Scientist: What is the target, and which part of it are we looking at?

Colleague: It is YslB, an uncharacterized protein from Bacillus subtilis. The site is a patch of helices and neighbouring loops.

Scientist: The target sequence is: MKSKFEASIDNLKEIEMNAYAYELIREIVLPDMLGQDYSSMMYWAGKHLARKFPLESWEEFPAFFEEAGWGTLTNVSAKKQELEFELEGPIISNRLKHQKEPCFQLEAGFIAEQIQLMNDQIAESYEQVKKRADKVVLTVKWDMKDPV

The binder is a 125-residue nanobody that starts as: EVQLVESGGGLVQPGGSLRLSCAASGFTFSAWTMYWVRQAPGKGLEWVSEIKLNGISTKYPQSVRGRFTISRDNAKNTLYLQMNSLRPEDTAVYYCAKAGRRGGGRGRRVEALVRGQGTLVTVSS

A model of the two together, with the target as the first chain:
């Protein structure tokens, strides 16, 4: 069941906005406000966001990423205790080109929390920026012996 | 196209056992929480069991706890329900089900689940 919060913002999915508007907040305002804490705070924010928008399956991650403007996500590996995704697209390419230390902790935290909710097991994720390949690899791992 | 095909239903006496199976296709079975739900004659749908992706985390309502066991074989895309100590009130059409995409929720709203055609279990006293 969608929360009232989820329902209230679903209407915005039909409204288009320039990537510029998103990047102003994501890559200028938030890093300036949070400073050295930006990376860790974004990981936590991603986890919190996942709890507001719980998904039913990790097969839904690509669609959510497109709707959220986070880029094109592709599952490239699925193992018993690990999933691996590649994140690509024009916003990703532009960010990798212009940022010395690009941060994808929001996406990593979102994925980690979604998997944790789906398995009832502690999950953590990390990013690997592949500038030459023009992509980001997001890996989430969990342990069947670490219940929530 | 999602397909869920249940089998294993039949007529059984009280105290008996049955094992239901569900063959899944058209989606990545291992990526989804799976459910059994049932509908007794003249009644609404009732949640019977839930099993998460890893096959370890399971949940049951009090009405079947200790008697029913859900399991899954992700390599065979198959869901199972072992029903022991059957009672006349377990008589129902049993459905294999998965959450619907987008907005199906985690609240076990049985009407929002994608389900198969069902298999009839009759427990005759």

How should I read the comparisons?

Colleague: Every structure and every effect on binding here is computed, not measured. Each mutant is compared with the incumbent, the best design so far. Residues are numbered sequentially along each chain, not by an antibody scheme.

Scientist: Take I56G, in CDR2. How should it rank against the starting design?

Colleague: The starting design has no reliable placement on the target, so its Ile56 has no assignable partner. The mutant is predicted to be equally poor. Removing the side chain leaves the placement unresolved.

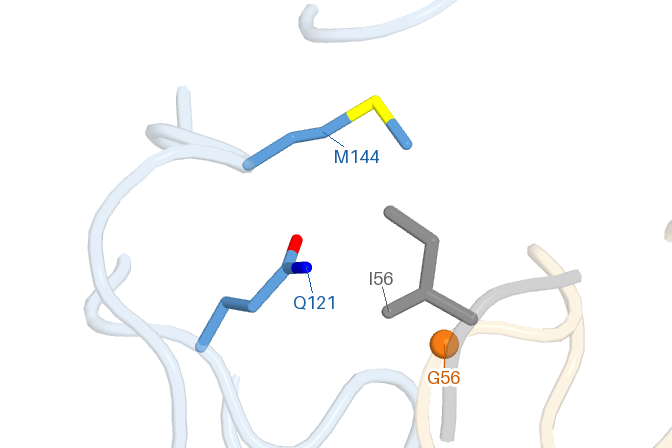
The I56G substitution, with the old side chain in gray, the new one in orange, and target Gln121 and Met144 in blue. Dashes in these pictures mark polar contacts in a single prediction; the discussion ignores those that don't recur across predictions.

Scientist: Is binding worse or better with R102Y, in CDR3?

Colleague: Binder Arg102 has no dependable contacts either, and predicted binding is unchanged. Trading its charge for an aromatic ring does not settle the nanobody.

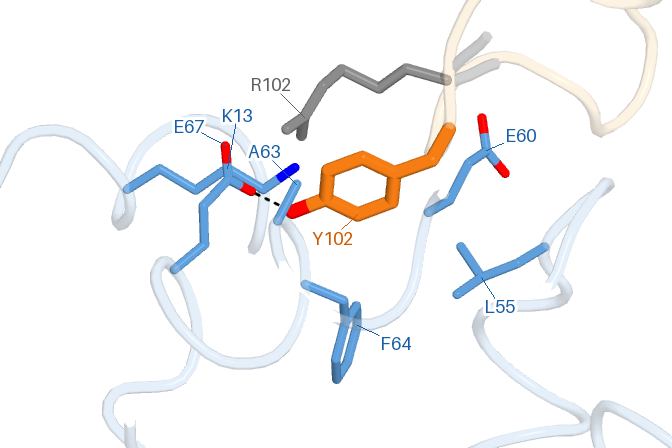
R102Y with target Lys13, Leu55, Glu60, Ala63, Phe64 and Glu67.

Scientist: Compare R101Y, next door, with the incumbent. Which binds more tightly?

Colleague: The partners of binder Arg101 are likewise unknown, and the two designs are predicted to be equally weak. Tyrosine gives no defined binding mode.

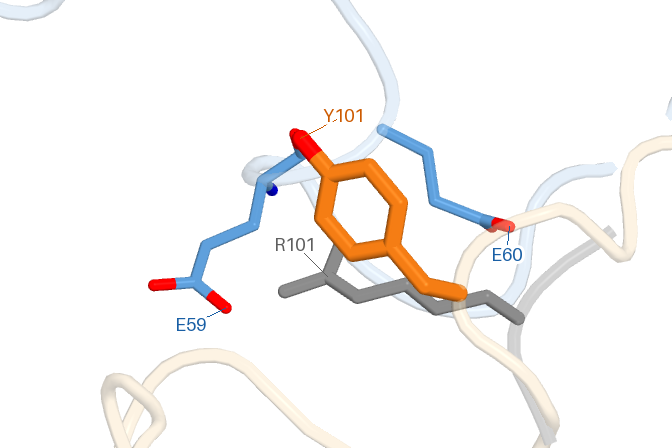
R101Y with target Glu59 and Glu60.

Scientist: Does S57Y, in CDR2, bring stronger binding?

Colleague: Binder Ser57 has no trustworthy contacts to start from, and predicted binding stays just as poor. The larger side chain finds no clear foothold.

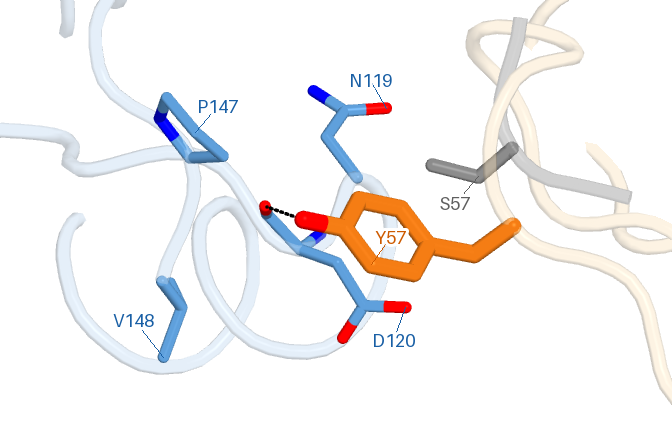
S57Y with target Asn119, Asp120, Pro147 and Val148.

Scientist: Where does R109L, in CDR3, rank?

Colleague: Binder Arg109 cannot be placed against the target, and the mutant is computed to be level with the incumbent. A hydrophobic side chain here leaves the complex uncertain.

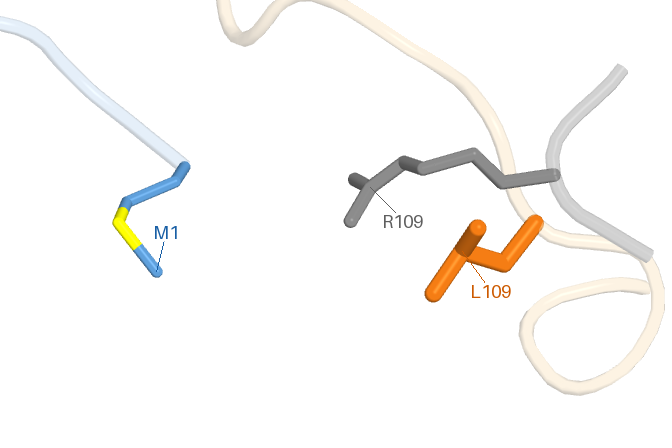
R109L with target Met1.

Scientist: Is A99Y, at the base of CDR3, worse or better?

Colleague: Binder Ala99 has no established partner, and the prediction is neither. The added bulk yields no convincing interface.

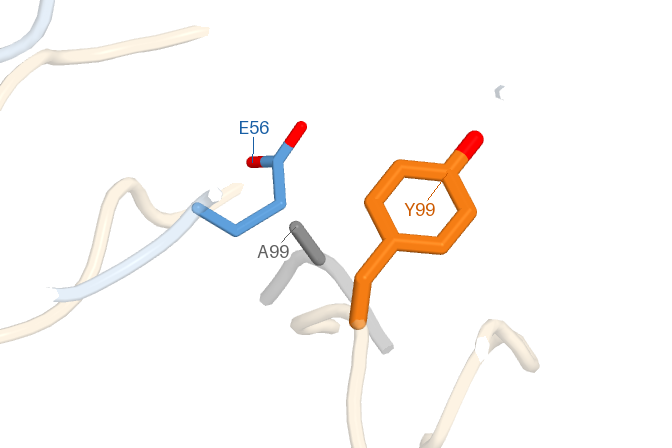
A99Y with target Glu56.

Scientist: Which binds more tightly, the CDR2 mutant N54H or the incumbent?

Colleague: The contacts of binder Asn54 are undefined, and the designs look equally poor in the predictions. The mutant is also unplaced, so the starting design stays. Such ties say little about what a position prefers in a formed interface.

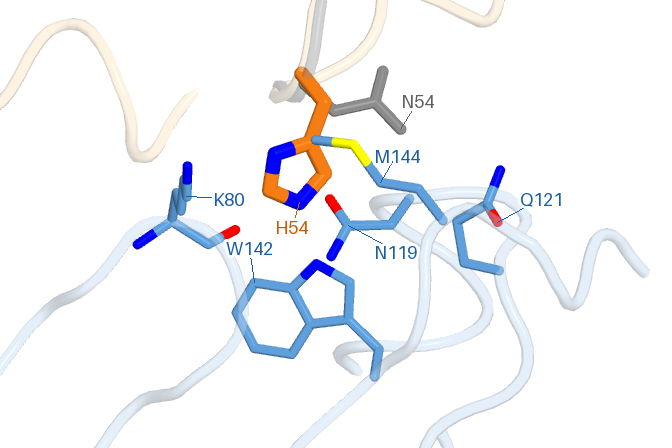
N54H with target Lys80, Asn119, Gln121, Trp142 and Met144.

Scientist: Does R101G strengthen binding?

Colleague: It removes binder Arg101, still without a clear partner, and yes, stronger binding is predicted. The nanobody now has a defined position, with Gly101 just grazing target Glu56 and Glu60. Since tyrosine removes the same charge without helping, the likely benefit is glycine's small size or backbone freedom. R101G is carried forward.

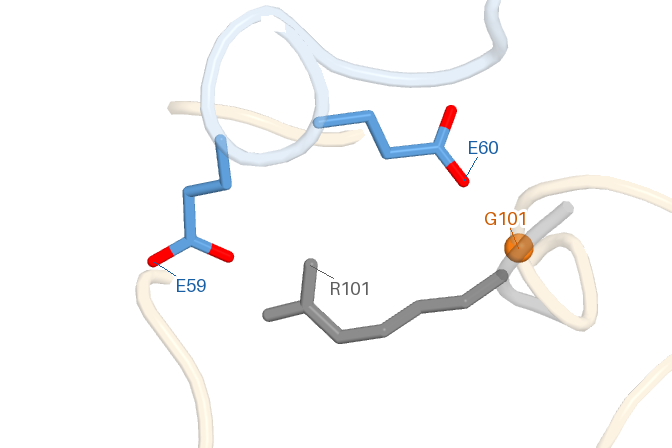
R101G with target Glu59 and Glu60.

Scientist: How should S57K rank against this new incumbent?

Colleague: Binder Ser57 now rests against target Asp120. The mutant is predicted to rank lower, and the defined placement disappears. Lysine beside aspartate sounds attractive, but a long side chain may not fit where serine does. Serine stays.

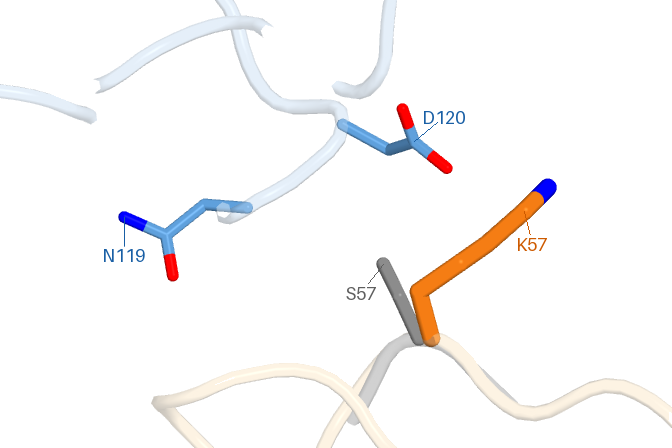
S57K with target Asn119 and Asp120.

Scientist: Is binding worse or better with T33I, in CDR1?

Colleague: Binder Thr33 only brushes target Glu56. Predicted binding is far better with isoleucine. Ile33 lies against Glu56, and their backbones hydrogen-bond. Binder Tyr35 also closes onto Glu56, and binder Leu53 gains a backbone hydrogen bond with target Met118. Binder Ile56 leaves target Met144, while binder Arg102 escapes the like charge of target Lys13. Isoleucine keeps threonine's branched shape but adds nonpolar surface, which plausibly seats CDR1 and CDR2 more snugly. T33I is kept.

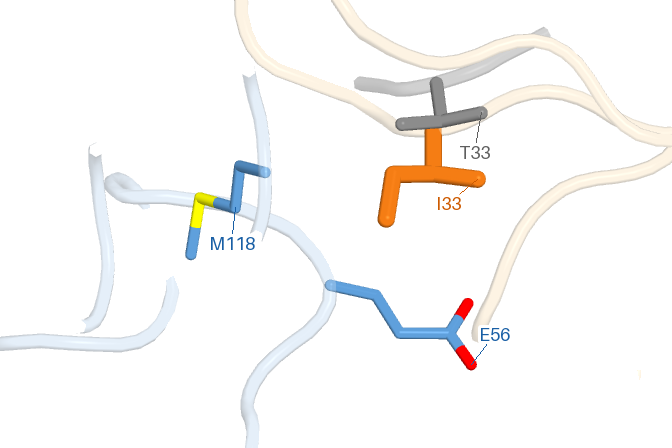
T33I with target Glu56 and Met118.

Scientist: Compare W32H, also in CDR1, with the incumbent. Which holds more tightly?

Colleague: Binder Trp32 lies across target Ser57, Glu59 and Glu60, hydrogen-bonding to Ser57 and Glu59. The predictions probably favor the incumbent. His32 preserves those hydrogen bonds but loses the packing against the glutamates. Binder Ala31 gains a backbone bond with target Trp58, yet binder Arg102 loses its salt bridge to target Glu67. The smaller ring may cover too little of this surface.

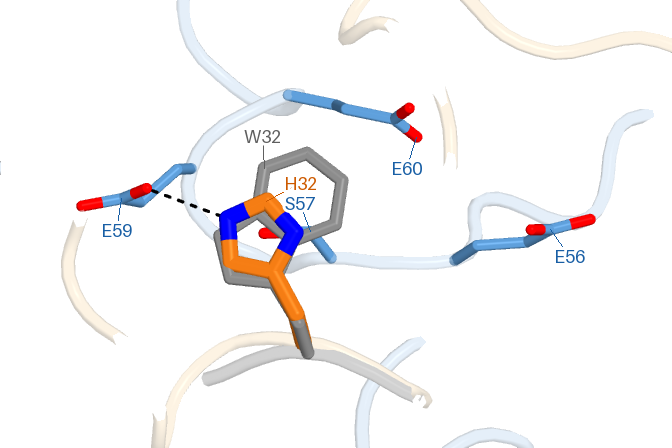
W32H with target Glu56, Ser57, Glu59 and Glu60.

Scientist: Does L53T, in CDR2, bring stronger binding?

Colleague: Binder Leu53 nestles against target Met118 as well as bonding to its backbone. No, predicted binding weakens. Thr53 keeps the backbone bond and adds hydrogen bonds to target Asn119 and the Met118 backbone, but the packing goes, as does the salt bridge from binder Arg102 to target Glu67. Polar contacts apparently do not repay the lost hydrophobic fit, so leucine stays.

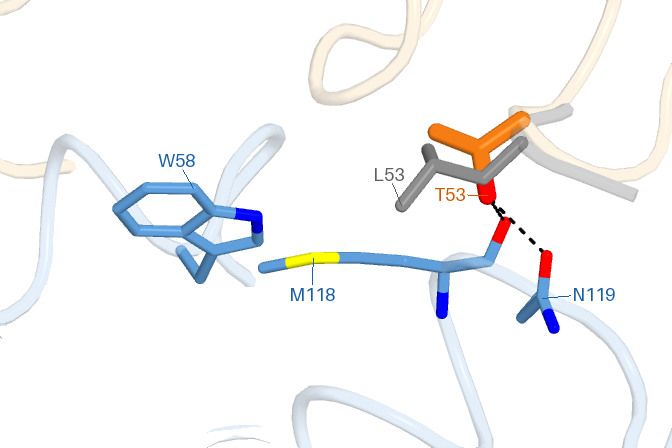
L53T with target Trp58, Met118 and Asn119.

Scientist: Where should T28K, in CDR1, rank?

Colleague: Binder Thr28 sits against target Trp58 and Glu59 and hydrogen-bonds to the latter. The mutant is predicted to fall far below the incumbent. The nanobody adopts a different orientation, with Lys28 against target Glu66 and Thr72. A long, charged side chain seems unable to take over threonine's role, even with a glutamate nearby.

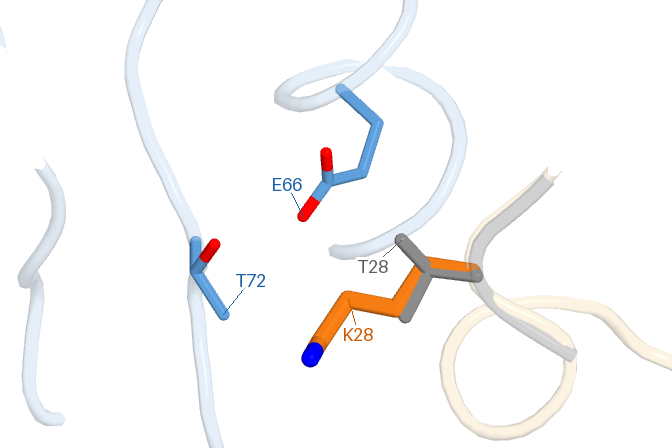
T28K with target Glu66 and Thr72, the old binder laid onto the new pose.

Scientist: Is I33Y worse or better?

Colleague: Binder Ile33 has its packing and backbone bond with target Glu56. The prediction is probably worse. Tyr33 retains both, reaches target Met118 and hydrogen-bonds to the backbone of target Leu117. However, binder Leu53 and Asn54 lose backbone hydrogen bonds to target Met118 and Asn119, and the salt bridge to target Glu67 goes. The ring may crowd CDR2 off its partners. Isoleucine stays.

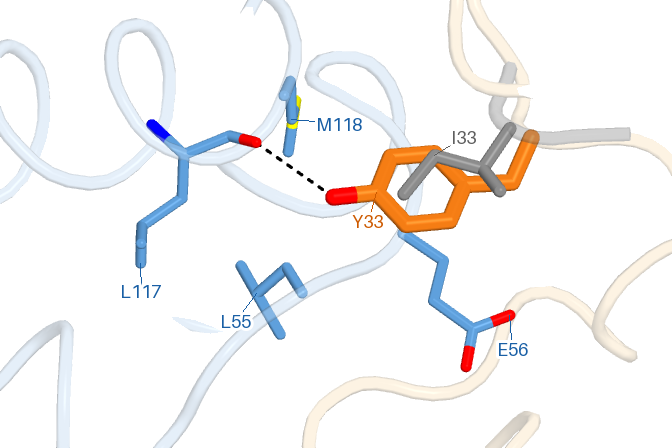
I33Y with target Leu55, Glu56, Leu117 and Met118.

Scientist: Between R109D and the incumbent, which binds more tightly?

Colleague: Binder Arg109 makes no lasting contact with the target. The mutant is predicted to bind more tightly. Asp109 makes none either, so contacts do not explain the gain. Reversing the charge might steady the arginine-rich CDR3. Leucine shows no benefit here, though in a design that lacks a defined interface. R109D is carried forward.

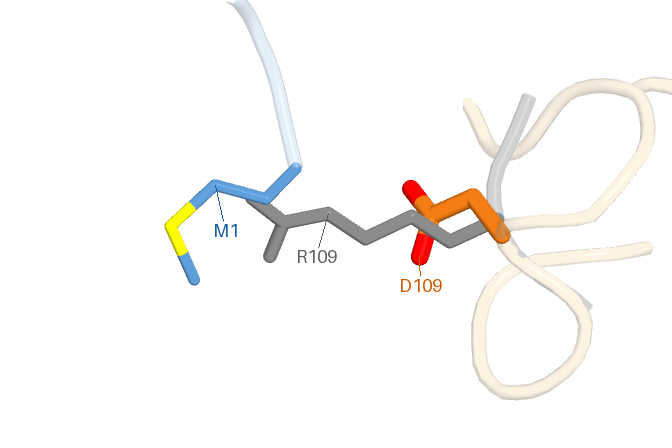
R109D with target Met1.

Scientist: Does A31W, in CDR1, bring stronger binding?

Colleague: Binder Ala31 tucks against target Trp58 and Glu59, and its backbone hydrogen-bonds to target Ser57. No, predicted binding is far weaker. Trp31 keeps that bond and meets target Trp58 and Trp142, but the nanobody shifts. Binder Thr28 loses its packing against target Trp58 and Glu59, and binder Trp32 its hydrogen bond to target Ser57. The space probably suits only a small residue.

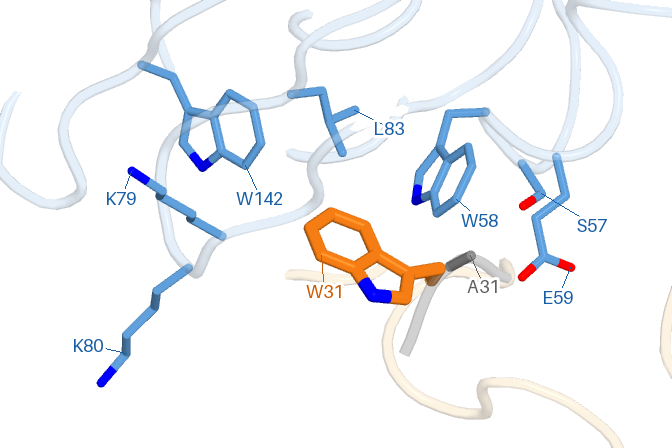
A31W with target Ser57, Trp58, Glu59, Lys79, Lys80, Leu83 and Trp142.

Scientist: How should I33K rank?

Colleague: Binder Ile33 again starts against target Glu56, and the mutant is predicted to rank far lower. Lys33 keeps the packing and backbone bond and even forms a salt bridge with Glu56, while CDR3 glycines gain backbone hydrogen bonds. But target Met118 loses its packing with binder Lys52 and its backbone bond with binder Leu53. As with tyrosine, a longer side chain seems to disturb CDR2, and partly burying a charge may add to the cost.

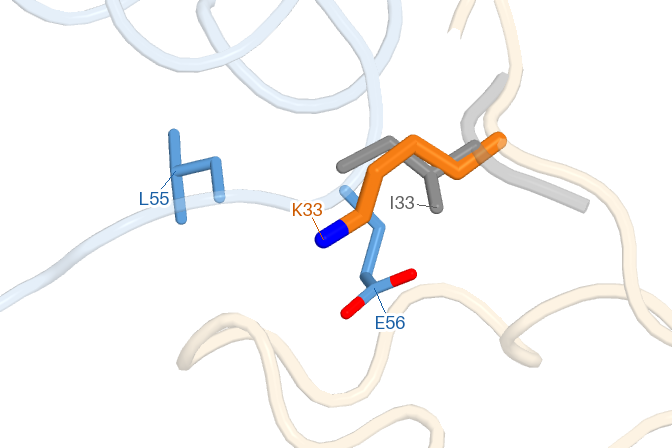
I33K with target Leu55 and Glu56.

Scientist: Is binding worse or better with T28Y?

Colleague: Binder Thr28 touches target Trp58 and Glu59, with a hydrogen bond to Glu59. Predicted binding is about the same. Tyr28 covers both residues, reaches target Ala78 and bonds to Glu59 through its own backbone. Unlike lysine, it preserves the local contacts, which may be why it is tolerated. The incumbent keeps threonine.

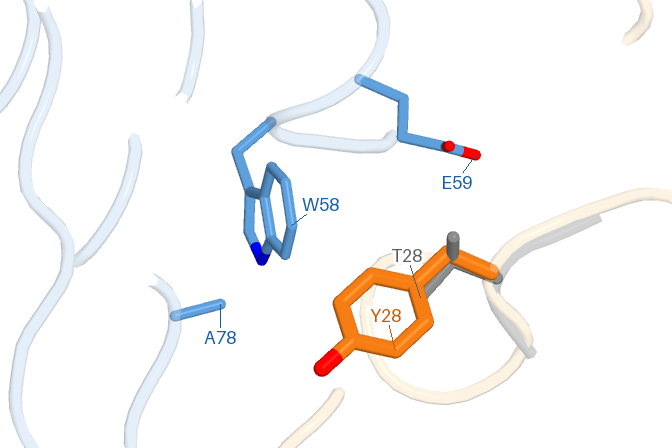
T28Y with target Trp58, Glu59 and Ala78.

Scientist: Which design is best overall?

Colleague: The one carrying R101G, T33I and R109D. It is predicted to bind far better than the start, with moderate confidence in the modelled interface. Its sequence is: EVQLVESGGGLVQPGGSLRLSCAASGFTFSAWIMYWVRQAPGKGLEWVSEIKLNGISTKYPQSVRGRFTISRDNAKNTLYLQMNSLRPEDTAVYYCAKAGGRGGGRGRDVEALVRGQGTLVTVSS

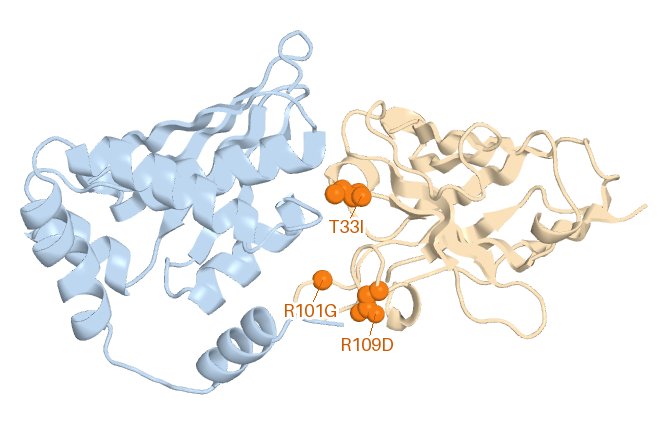
The whole final complex, with the target in pale blue, the binder in pale orange and the side chains that differ from the start as orange spheres.

Scientist: So what does this target want from a binder?

Colleague: The predictions favor a close fit of CDR1 along target Glu56 to Glu60. On the binder, that means uncharged threonine or tyrosine at 28, small alanine at 31, probably the broad ring of tryptophan at 32, and branched, nonpolar isoleucine at 33, with Tyr35 also holding target Glu56.

In CDR2, they favor hydrophobic Leu53 against target Met118 and a small serine at 57 beside target Asp120. Binder Lys52 forms a salt bridge with that aspartate, and binder Asn54 bonds to target Asn119. In CDR3, they favor glycine at 101 and aspartate at 109, while Arg102 and Arg106 pair with target Glu67 and Glu60, respectively.

They argue against bulk at binder position 31 and probably 33, a small polar residue at 53, and lysine at 28, 33 or 57, acidic though the site is. A new salt bridge or hydrogen bond is not expected to pay if it unseats CDR1 or CDR2.